An arginine on a helix of the target, a bacterial ribonuclease HI family protein, marked the binding site. Around it lay a patch of aliphatic side chains, neighbouring strands and the N-terminal loop. Every structure here was predicted and every binding outcome inferred from those predictions; nothing was measured.

Target sequence: MSKTPKILIYTDGGSRGNPGPAACAAVVQSADDNQTLIEEGKFLGRATNNVAEYEGVLLGMDLARRLGVRQIEIRSDSELLVRQLMGQYRVKNPGLKPLYDRVREGLGDFDAVEVCHVRREQNVEADRLVNETLDAQRKGGSAPPSGRRTPDSGRGGPFRLK

Starting minibinder, 83 residues: QSKEAKELYKNYLKYLDKLEKKEKKNLSKFERVVYKIVRLFLKHAYKNGEVVTPEEFEEMFKDRLKSAEKYEKRREKKKDLSQ

Co-folded model of the target and the binder:
């Protein structure tokens, strides 16, 4: 039972325009030594900032689920999101409610979950990934023409990421 | 931590290092992460004075590799449907 470490999930999301081109990101770290285990950015198409923030949490939870971890702490610099997930603010926005519901339901996949607000200065890695993802979409990847792009629906991140 | 616990921990790390080196270019991105997370779980248990038996180690490693394999199959299946 206690053989799984606690995992930190730094999440972020943002758009250029509100709504506008949007991306989210998650940085999954060991709480024991803050080692980054995996990080991922995801382009969302057009979305609001708050939608992008919630998509970041969903992305991070999905990564943690795939790693088989049972204890997570979600860290977000969105005070609204954190207070909504803690039950301190009601989610009235119909664009956010489905995402909020998916996060709440997904919390049941873990044995322990904490949600913490962090300052923007403490979320720089996730913020960097959001910006890199948005920048890659604007430049069109700049890199190789690499084959047909019809990438499937799930993972539209930068083609030359790594 | 006992001498036996330290020796087991080191042996598990050696096994993972050897296997990862052998499979290096054939590992998917997610499989590479499985090696990282298993090392982390072993370190976490060792630091907390917990002994990971060989059977527990095998289960820990194999279960996560199975999950990675299932994820890749699910991605391939979803990809085919969404063509």

At the start, the binder's second helix laid Phe30, Val33, Leu40, Phe41 and His44 against the target. Glu50 in the following loop and Arg64 and Tyr71 in the third helix also made contact. Each trial mutated the parent, meaning the best design up to that point.

Trial 1 made S67V in the third helix, where Ser67 only grazed target Arg66. Grafting it onto the parent left the predicted grip essentially unchanged, and it was not kept. Valine also just brushed Arg66, while binder Val33 lost its packing against target Leu67. The extra hydrophobic surface apparently found little to cover.

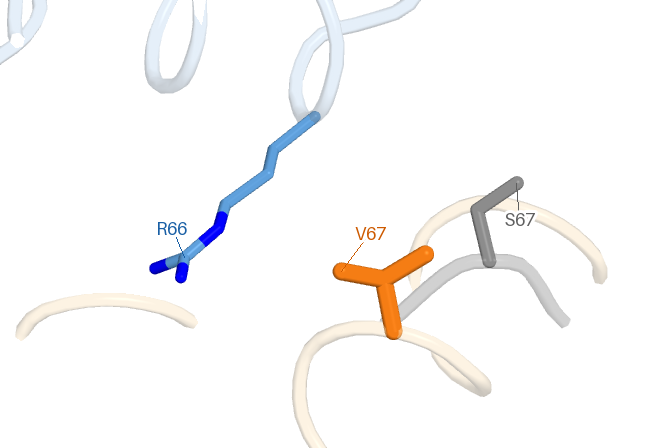
S67V beside target Arg66, with the old side chain in gray, the new one in orange and the target residue in blue. These views use one predicted model apiece and draw its polar contacts as dashes; the text counts only contacts that most of the models share.

Trial 2 combined L40P and E50A. Binder Leu40 had rested on target Pro5 and Ser30, and Glu50 had hydrogen-bonded to target Ser2. The pair seemed highly unfavorable to predicted binding and was dropped. No reliable pose emerged, so contacts could not be read. Proline lacks an amide hydrogen and may have disrupted the second helix, but the two mutations were not separated.

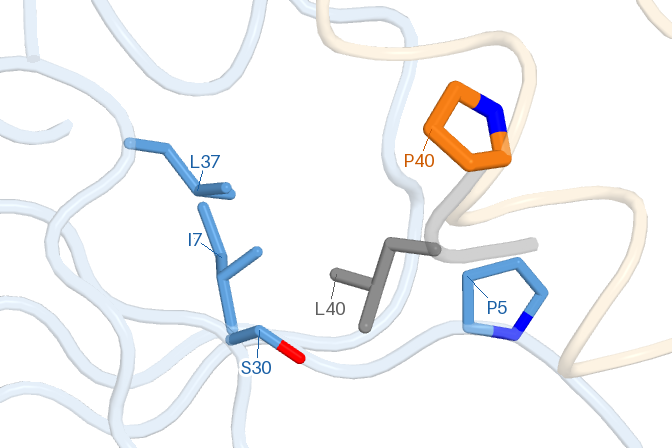
L40P with target Pro5, Ile7, Ser30 and Leu37.

Trial 3 paired E56D in the third helix with S82K in the binder's tail. Neither original residue touched the target consistently. The predicted affinity class was unaltered, and the parent stayed. The replacements made no lasting contact either, which probably explained the indifference.

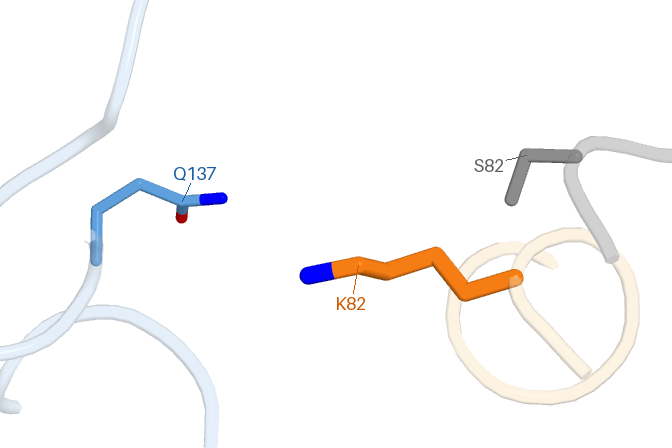
S82K near target Gln137, with the old binder laid onto the new pose.

Trial 4, Y71F, removed the hydroxyl from a third-helix ring that lay against target Arg66. The modelled complex was likely no tighter or looser than the parent's, so tyrosine stayed. Phenylalanine still met Arg66, suggesting that the ring sufficed for that contact. Binder Lys29 and His44 gained contacts with target Leu161 and Thr4, respectively, while binder Phe30 and Val33 came off target Leu67.

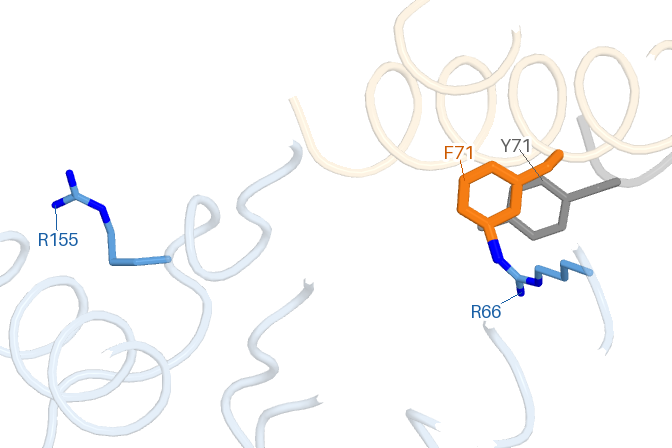
Y71F with target Arg66 and Arg155.

Trial 5 made K36R in the second helix, where Lys36 had skimmed target Thr36 and Leu37. Adding it to the parent left the computed grip about the same, and it was set aside. Arginine hydrogen-bonded to the Thr36 backbone and leaned on Leu37; the contacts did not explain why this brought no gain.

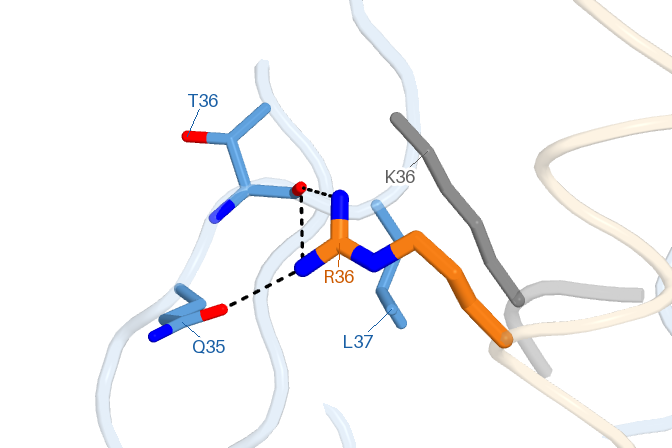
K36R with target Gln35, Thr36 and Leu37.

Trial 6, E56R, reversed the charge of binder Glu56, which had no regular partner on the target. It seemed inconsequential for predicted binding and was not retained. Arginine found no partner either, so this position probably lay outside the interface.

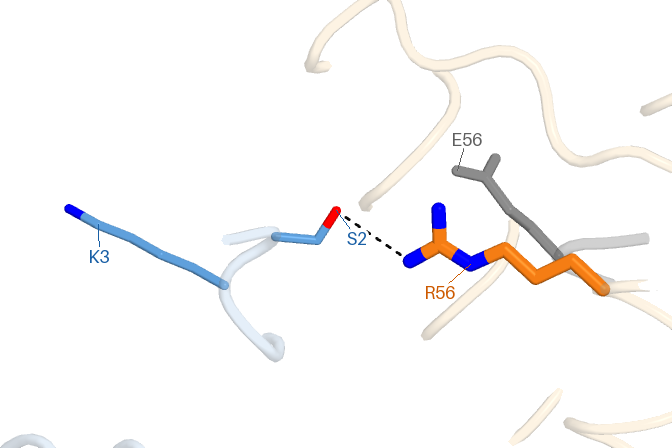
E56R with target Ser2 and Lys3.

Trial 7 combined F41I and R74E. Binder Phe41 had covered target Thr4, Pro5 and Val69, while Arg74, in the third helix, had no stable contact. The predicted affinity class improved, and the double mutant became the parent. Ile41 retained only Pro5, and Glu74 formed a salt bridge with target Arg66. Binder Arg64 also settled against target Gly68, and binder Leu40 left Pro5. Swapping a positive charge for a negative one near Arg66 was a plausible benefit, although neither mutation was tested alone.

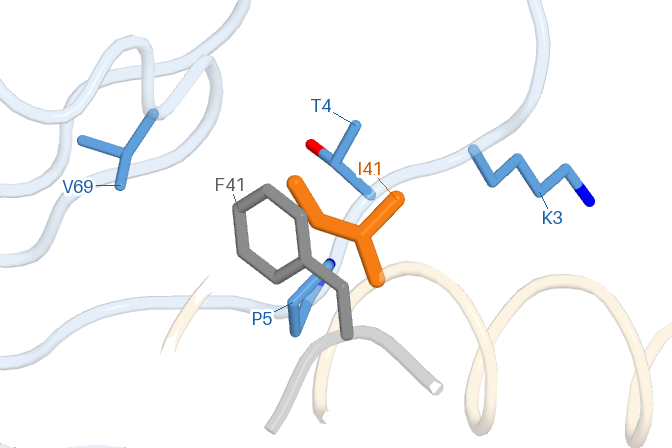
F41I with target Lys3, Thr4, Pro5 and Val69.

Trial 8 made R64K and K70E in the third helix. Arg64 had packed against target Leu67 and Gly68 and hydrogen-bonded to their backbone, while Lys70 had hardly reached target Arg66. The predicted complex was about as tight as the parent's, and neither mutation was kept. Lys64 held the bond to Leu67, Glu70 remained marginal, and binder Glu50 gained a bond to the backbone of target Ser2. Lysine apparently preserved enough of arginine's role as a donor.

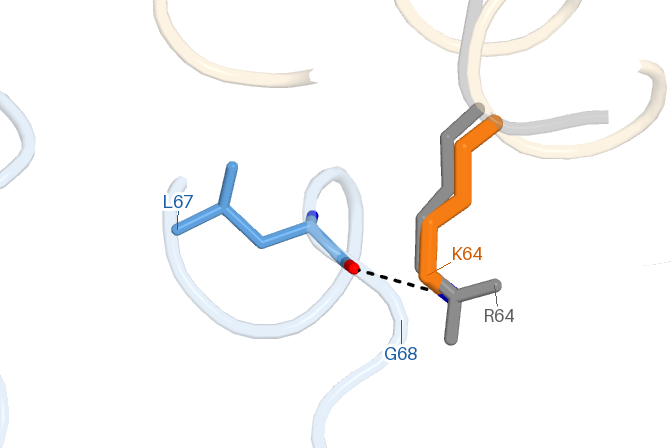
R64K with target Leu67 and Gly68.

Trial 9 made V33A in the second helix, where valine sat against target Leu37, Ile38 and Leu67. Grafting it onto the parent greatly improved the predicted grip, and it was carried forward. Alanine still touched Ile38 and Leu67. Binder Lys29 gained a salt bridge with target Glu40, binder Phe30 reached target Leu63, and binder Lys36 bonded to the backbone of target Thr36, though binder Leu40 lost Leu37. The smaller side chain probably let the helix seat more closely, and alanine's preference for helices may also have helped.

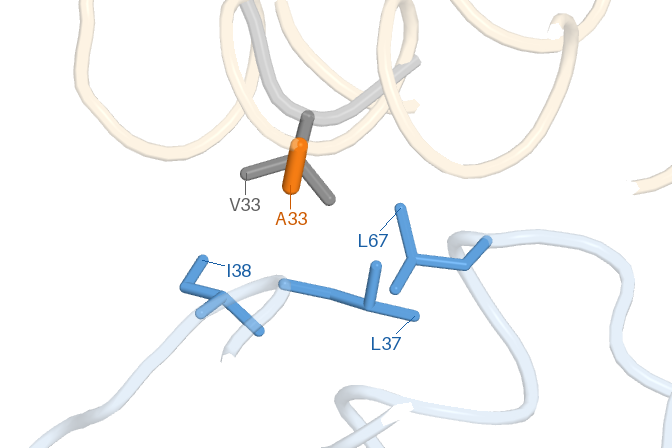
V33A with target Leu37, Ile38 and Leu67.

Trial 10 combined F30M and K36L. Binder Phe30 had nestled among target Ile38, Leu63, Arg66 and Leu67, while Lys36 had bonded to target Thr36 and touched Leu37 beside it. The pair seemed inconsequential for computed binding, and the parent stayed. Met30 kept the ring's partners, suggesting that another large hydrophobic group could serve. Leu36 traded the hydrogen bond for contact with target Gln35. Among other shifts, binder Ile37 reached target Leu67 and binder Ala33 left target Ile38.

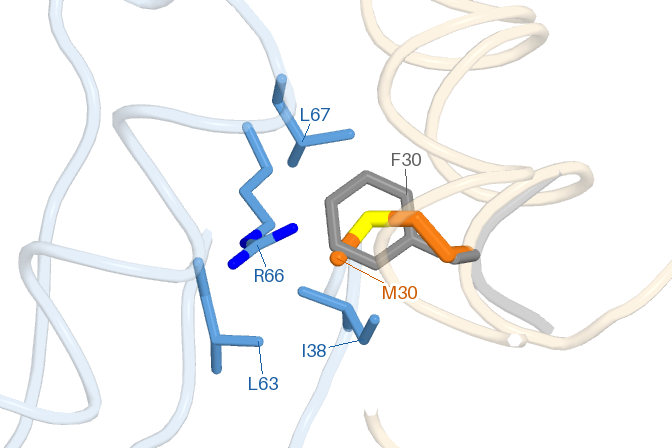
F30M with target Ile38, Leu63, Arg66 and Leu67, the old binder laid onto the new pose.

Trial 11 made A33V and E50K. Binder Ala33 had touched target Ile38 and Leu67, and Glu50 had bonded to target Ser2. The predicted affinity class was severely compromised, and both mutations were discarded. Valine regained target Leu37, but binder Lys29 and Lys36 lost their salt bridge and backbone bond, and Lys50 scarcely met Ser2. Undoing trial 9 could account for the decline, leaving the share of E50K unknown.

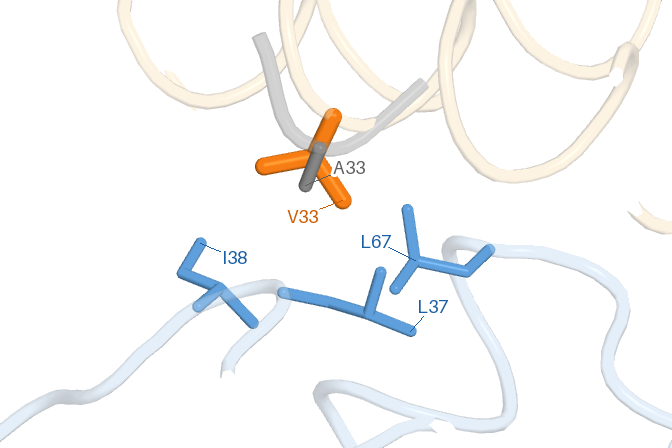
A33V with target Leu37, Ile38 and Leu67.

Trial 12 paired A45E, at a second-helix residue that brushed target Met1, with E50D, which shortened the loop side chain bonded to target Ser2. The modelled complex was likely no different in strength from the parent's, and the parent was retained. Neither new residue held a steady contact, so the Ser2 bond appeared dispensable.

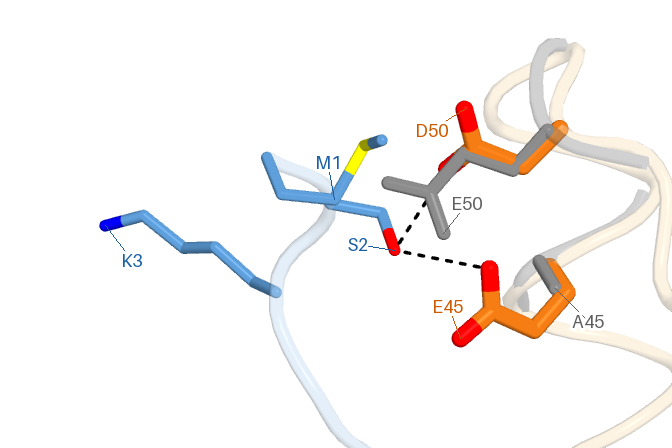
E50D and A45E with target Met1, Ser2 and Lys3.

Trial 13 combined F30V and L40R. Binder Phe30 had spanned target Ile38, Leu63, Arg66 and Leu67, and Leu40 in this parent lay on target Pro5, Ser30 and Asp32. Introducing the pair loosened the predicted grip, and it was rejected. Val30 reached only Ile38, while Arg40 turned to target Leu37 and a salt bridge with target Asp33. Other shifts included the loss of binder Lys29's bridge to target Glu40. The new charge pair probably could not repay the lost packing, though either mutation might have been responsible.

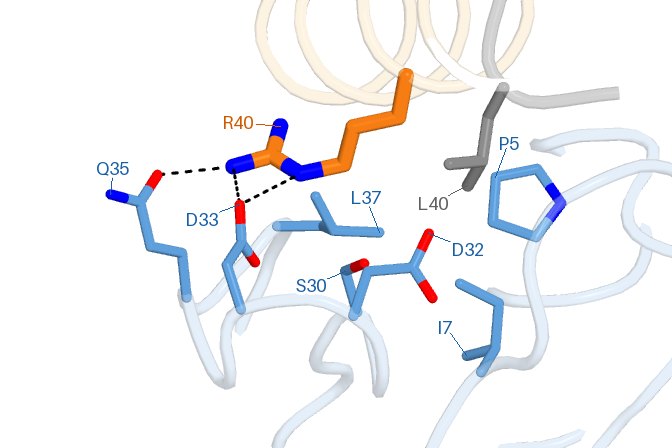
L40R with target Pro5, Ser30, Asp32, Asp33 and Leu37 among the residues drawn.

Trial 14 made R75K in the third helix, where Arg75 formed a salt bridge with target Glu40. It seemed to matter little for predicted binding and was not adopted. Lysine kept the bridge, suggesting that positive charge counted for more than the shape of the group carrying it.

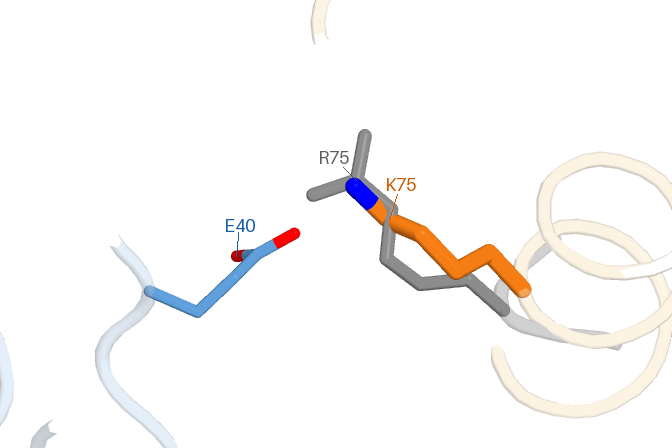
R75K with target Glu40.

Trial 15 combined S67Y and Q83A. In this parent, Ser67 hydrogen-bonded to the backbone of target Arg66, while the binder's terminal Gln83 had no persistent contact. The computed affinity class was compromised, and the parent stayed. Tyr67 lost the bond and only grazed Arg66, and Ala83 remained uninvolved. The bulky ring was the likelier cause. Valine had been tolerated here in trial 1, but it was smaller, and that parent had no such bond to lose.

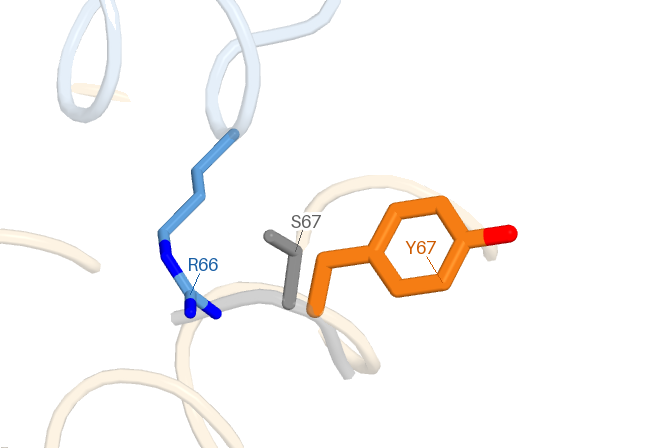
S67Y with target Arg66.

Trial 16 made A33V and E58T. Binder Ala33 had rested on target Ile38 and Leu67, whereas third-helix Glu58 had no regular target contact. The predicted complex was likely far looser than the parent's, and the pair was dropped. Valine again reached target Leu37, and the contacts that binder Lys29, Phe30 and Lys36 had gained in trial 9 all vanished. With Thr58 unengaged, this strengthened the inference that valine propped the helix away from the target.

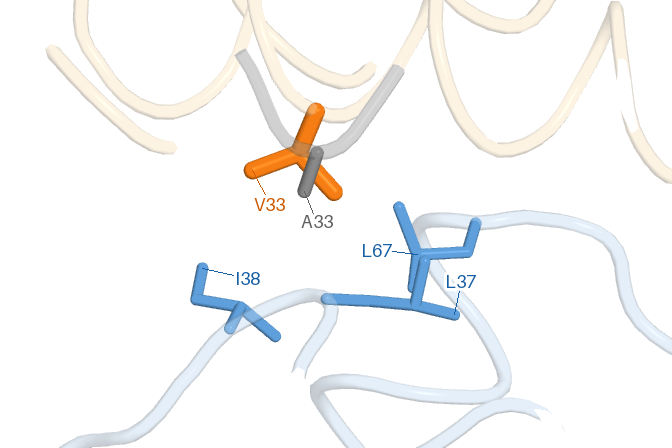
A33V beside target Leu37, Ile38 and Leu67.

Trial 17 combined K36V and Y71H. Binder Lys36 had engaged target Thr36 and Leu37, while Tyr71 had bonded to target Glu40 and lain on target Leu63 and Arg66. Grafting both onto the parent weakened its expected grip, and neither was kept. Val36 retained only Leu37; His71 kept Glu40 and Arg66 but lost Leu63. Binder Lys29 also lost its links to target Glu39 and Glu40, and binder Ala33 left target Ile38. A smaller, more polar ring or a branched valine in the helix could each have disturbed the fit.

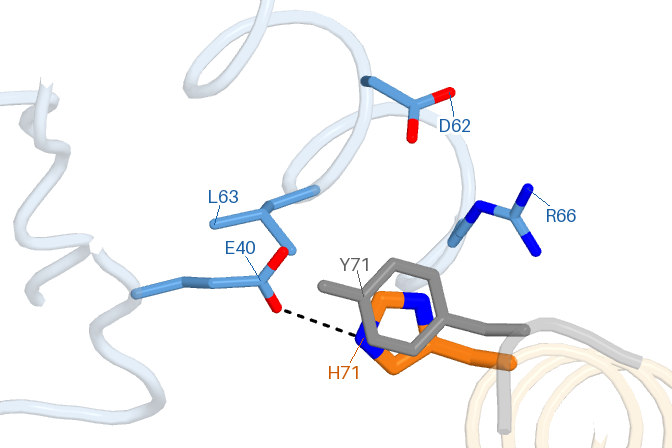
Y71H with target Glu40, Asp62, Leu63 and Arg66.

Trial 18 made K36L alone, replacing the lysine that bonded to the backbone of target Thr36 and touched target Leu37. It seemed inconsequential for modelled binding, and lysine stayed. Leucine lay against target Gln35 and Leu37, as in trial 10, so the hydrogen bond was apparently either minor or replaceable by packing.

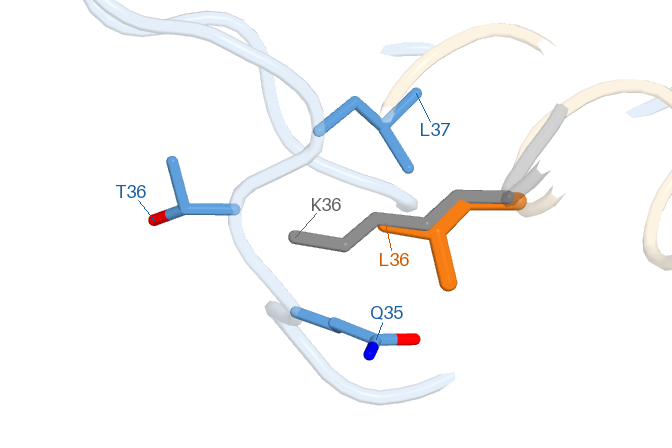
K36L with target Gln35, Thr36 and Leu37.

The best design overall came from trial 9. It carried V33A, F41I and R74E, had a confidently modelled interface, and was predicted to bind far better than the start.

Final sequence: QSKEAKELYKNYLKYLDKLEKKEKKNLSKFERAVYKIVRLILKHAYKNGEVVTPEEFEEMFKDRLKSAEKYEKEREKKKDLSQ

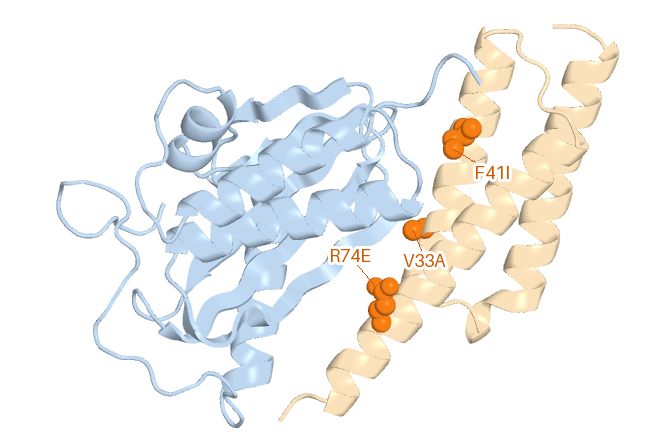
The whole final complex, with the target pale blue, the binder pale orange and the side chains that differ from the start as orange spheres.

The predictions favored, most clearly, a small side chain at binder position 33, with alanine facing target Ile38 and Leu67. Beside it they favored a large hydrophobic residue at position 30, phenylalanine or methionine, able to reach target Leu63. Further along that helix, binder Leu40 and Ile41 covered target Pro5. In the third helix, Tyr71 lay across target Leu63 and Arg66, and phenylalanine had served equally in the starting design.

Around this core, the favored design matched the target's charges, with binder Glu74 opposite Arg66 and binder Lys29 and Arg75 opposite Glu40, although Glu74 was only tested together with Ile41. Binder Arg64 and Ser67 supplied hydrogen bonds to the target backbone from Arg66 to Gly68. Lysine was accepted at binder positions 64 and 75, arginine or leucine at 36, and either charge at 56. The predictions argued most firmly against valine at binder position 33. On the evidence of paired mutations only, they also disfavored valine at 30, proline or arginine at 40, tyrosine at 67, and valine at 36 together with histidine at 71.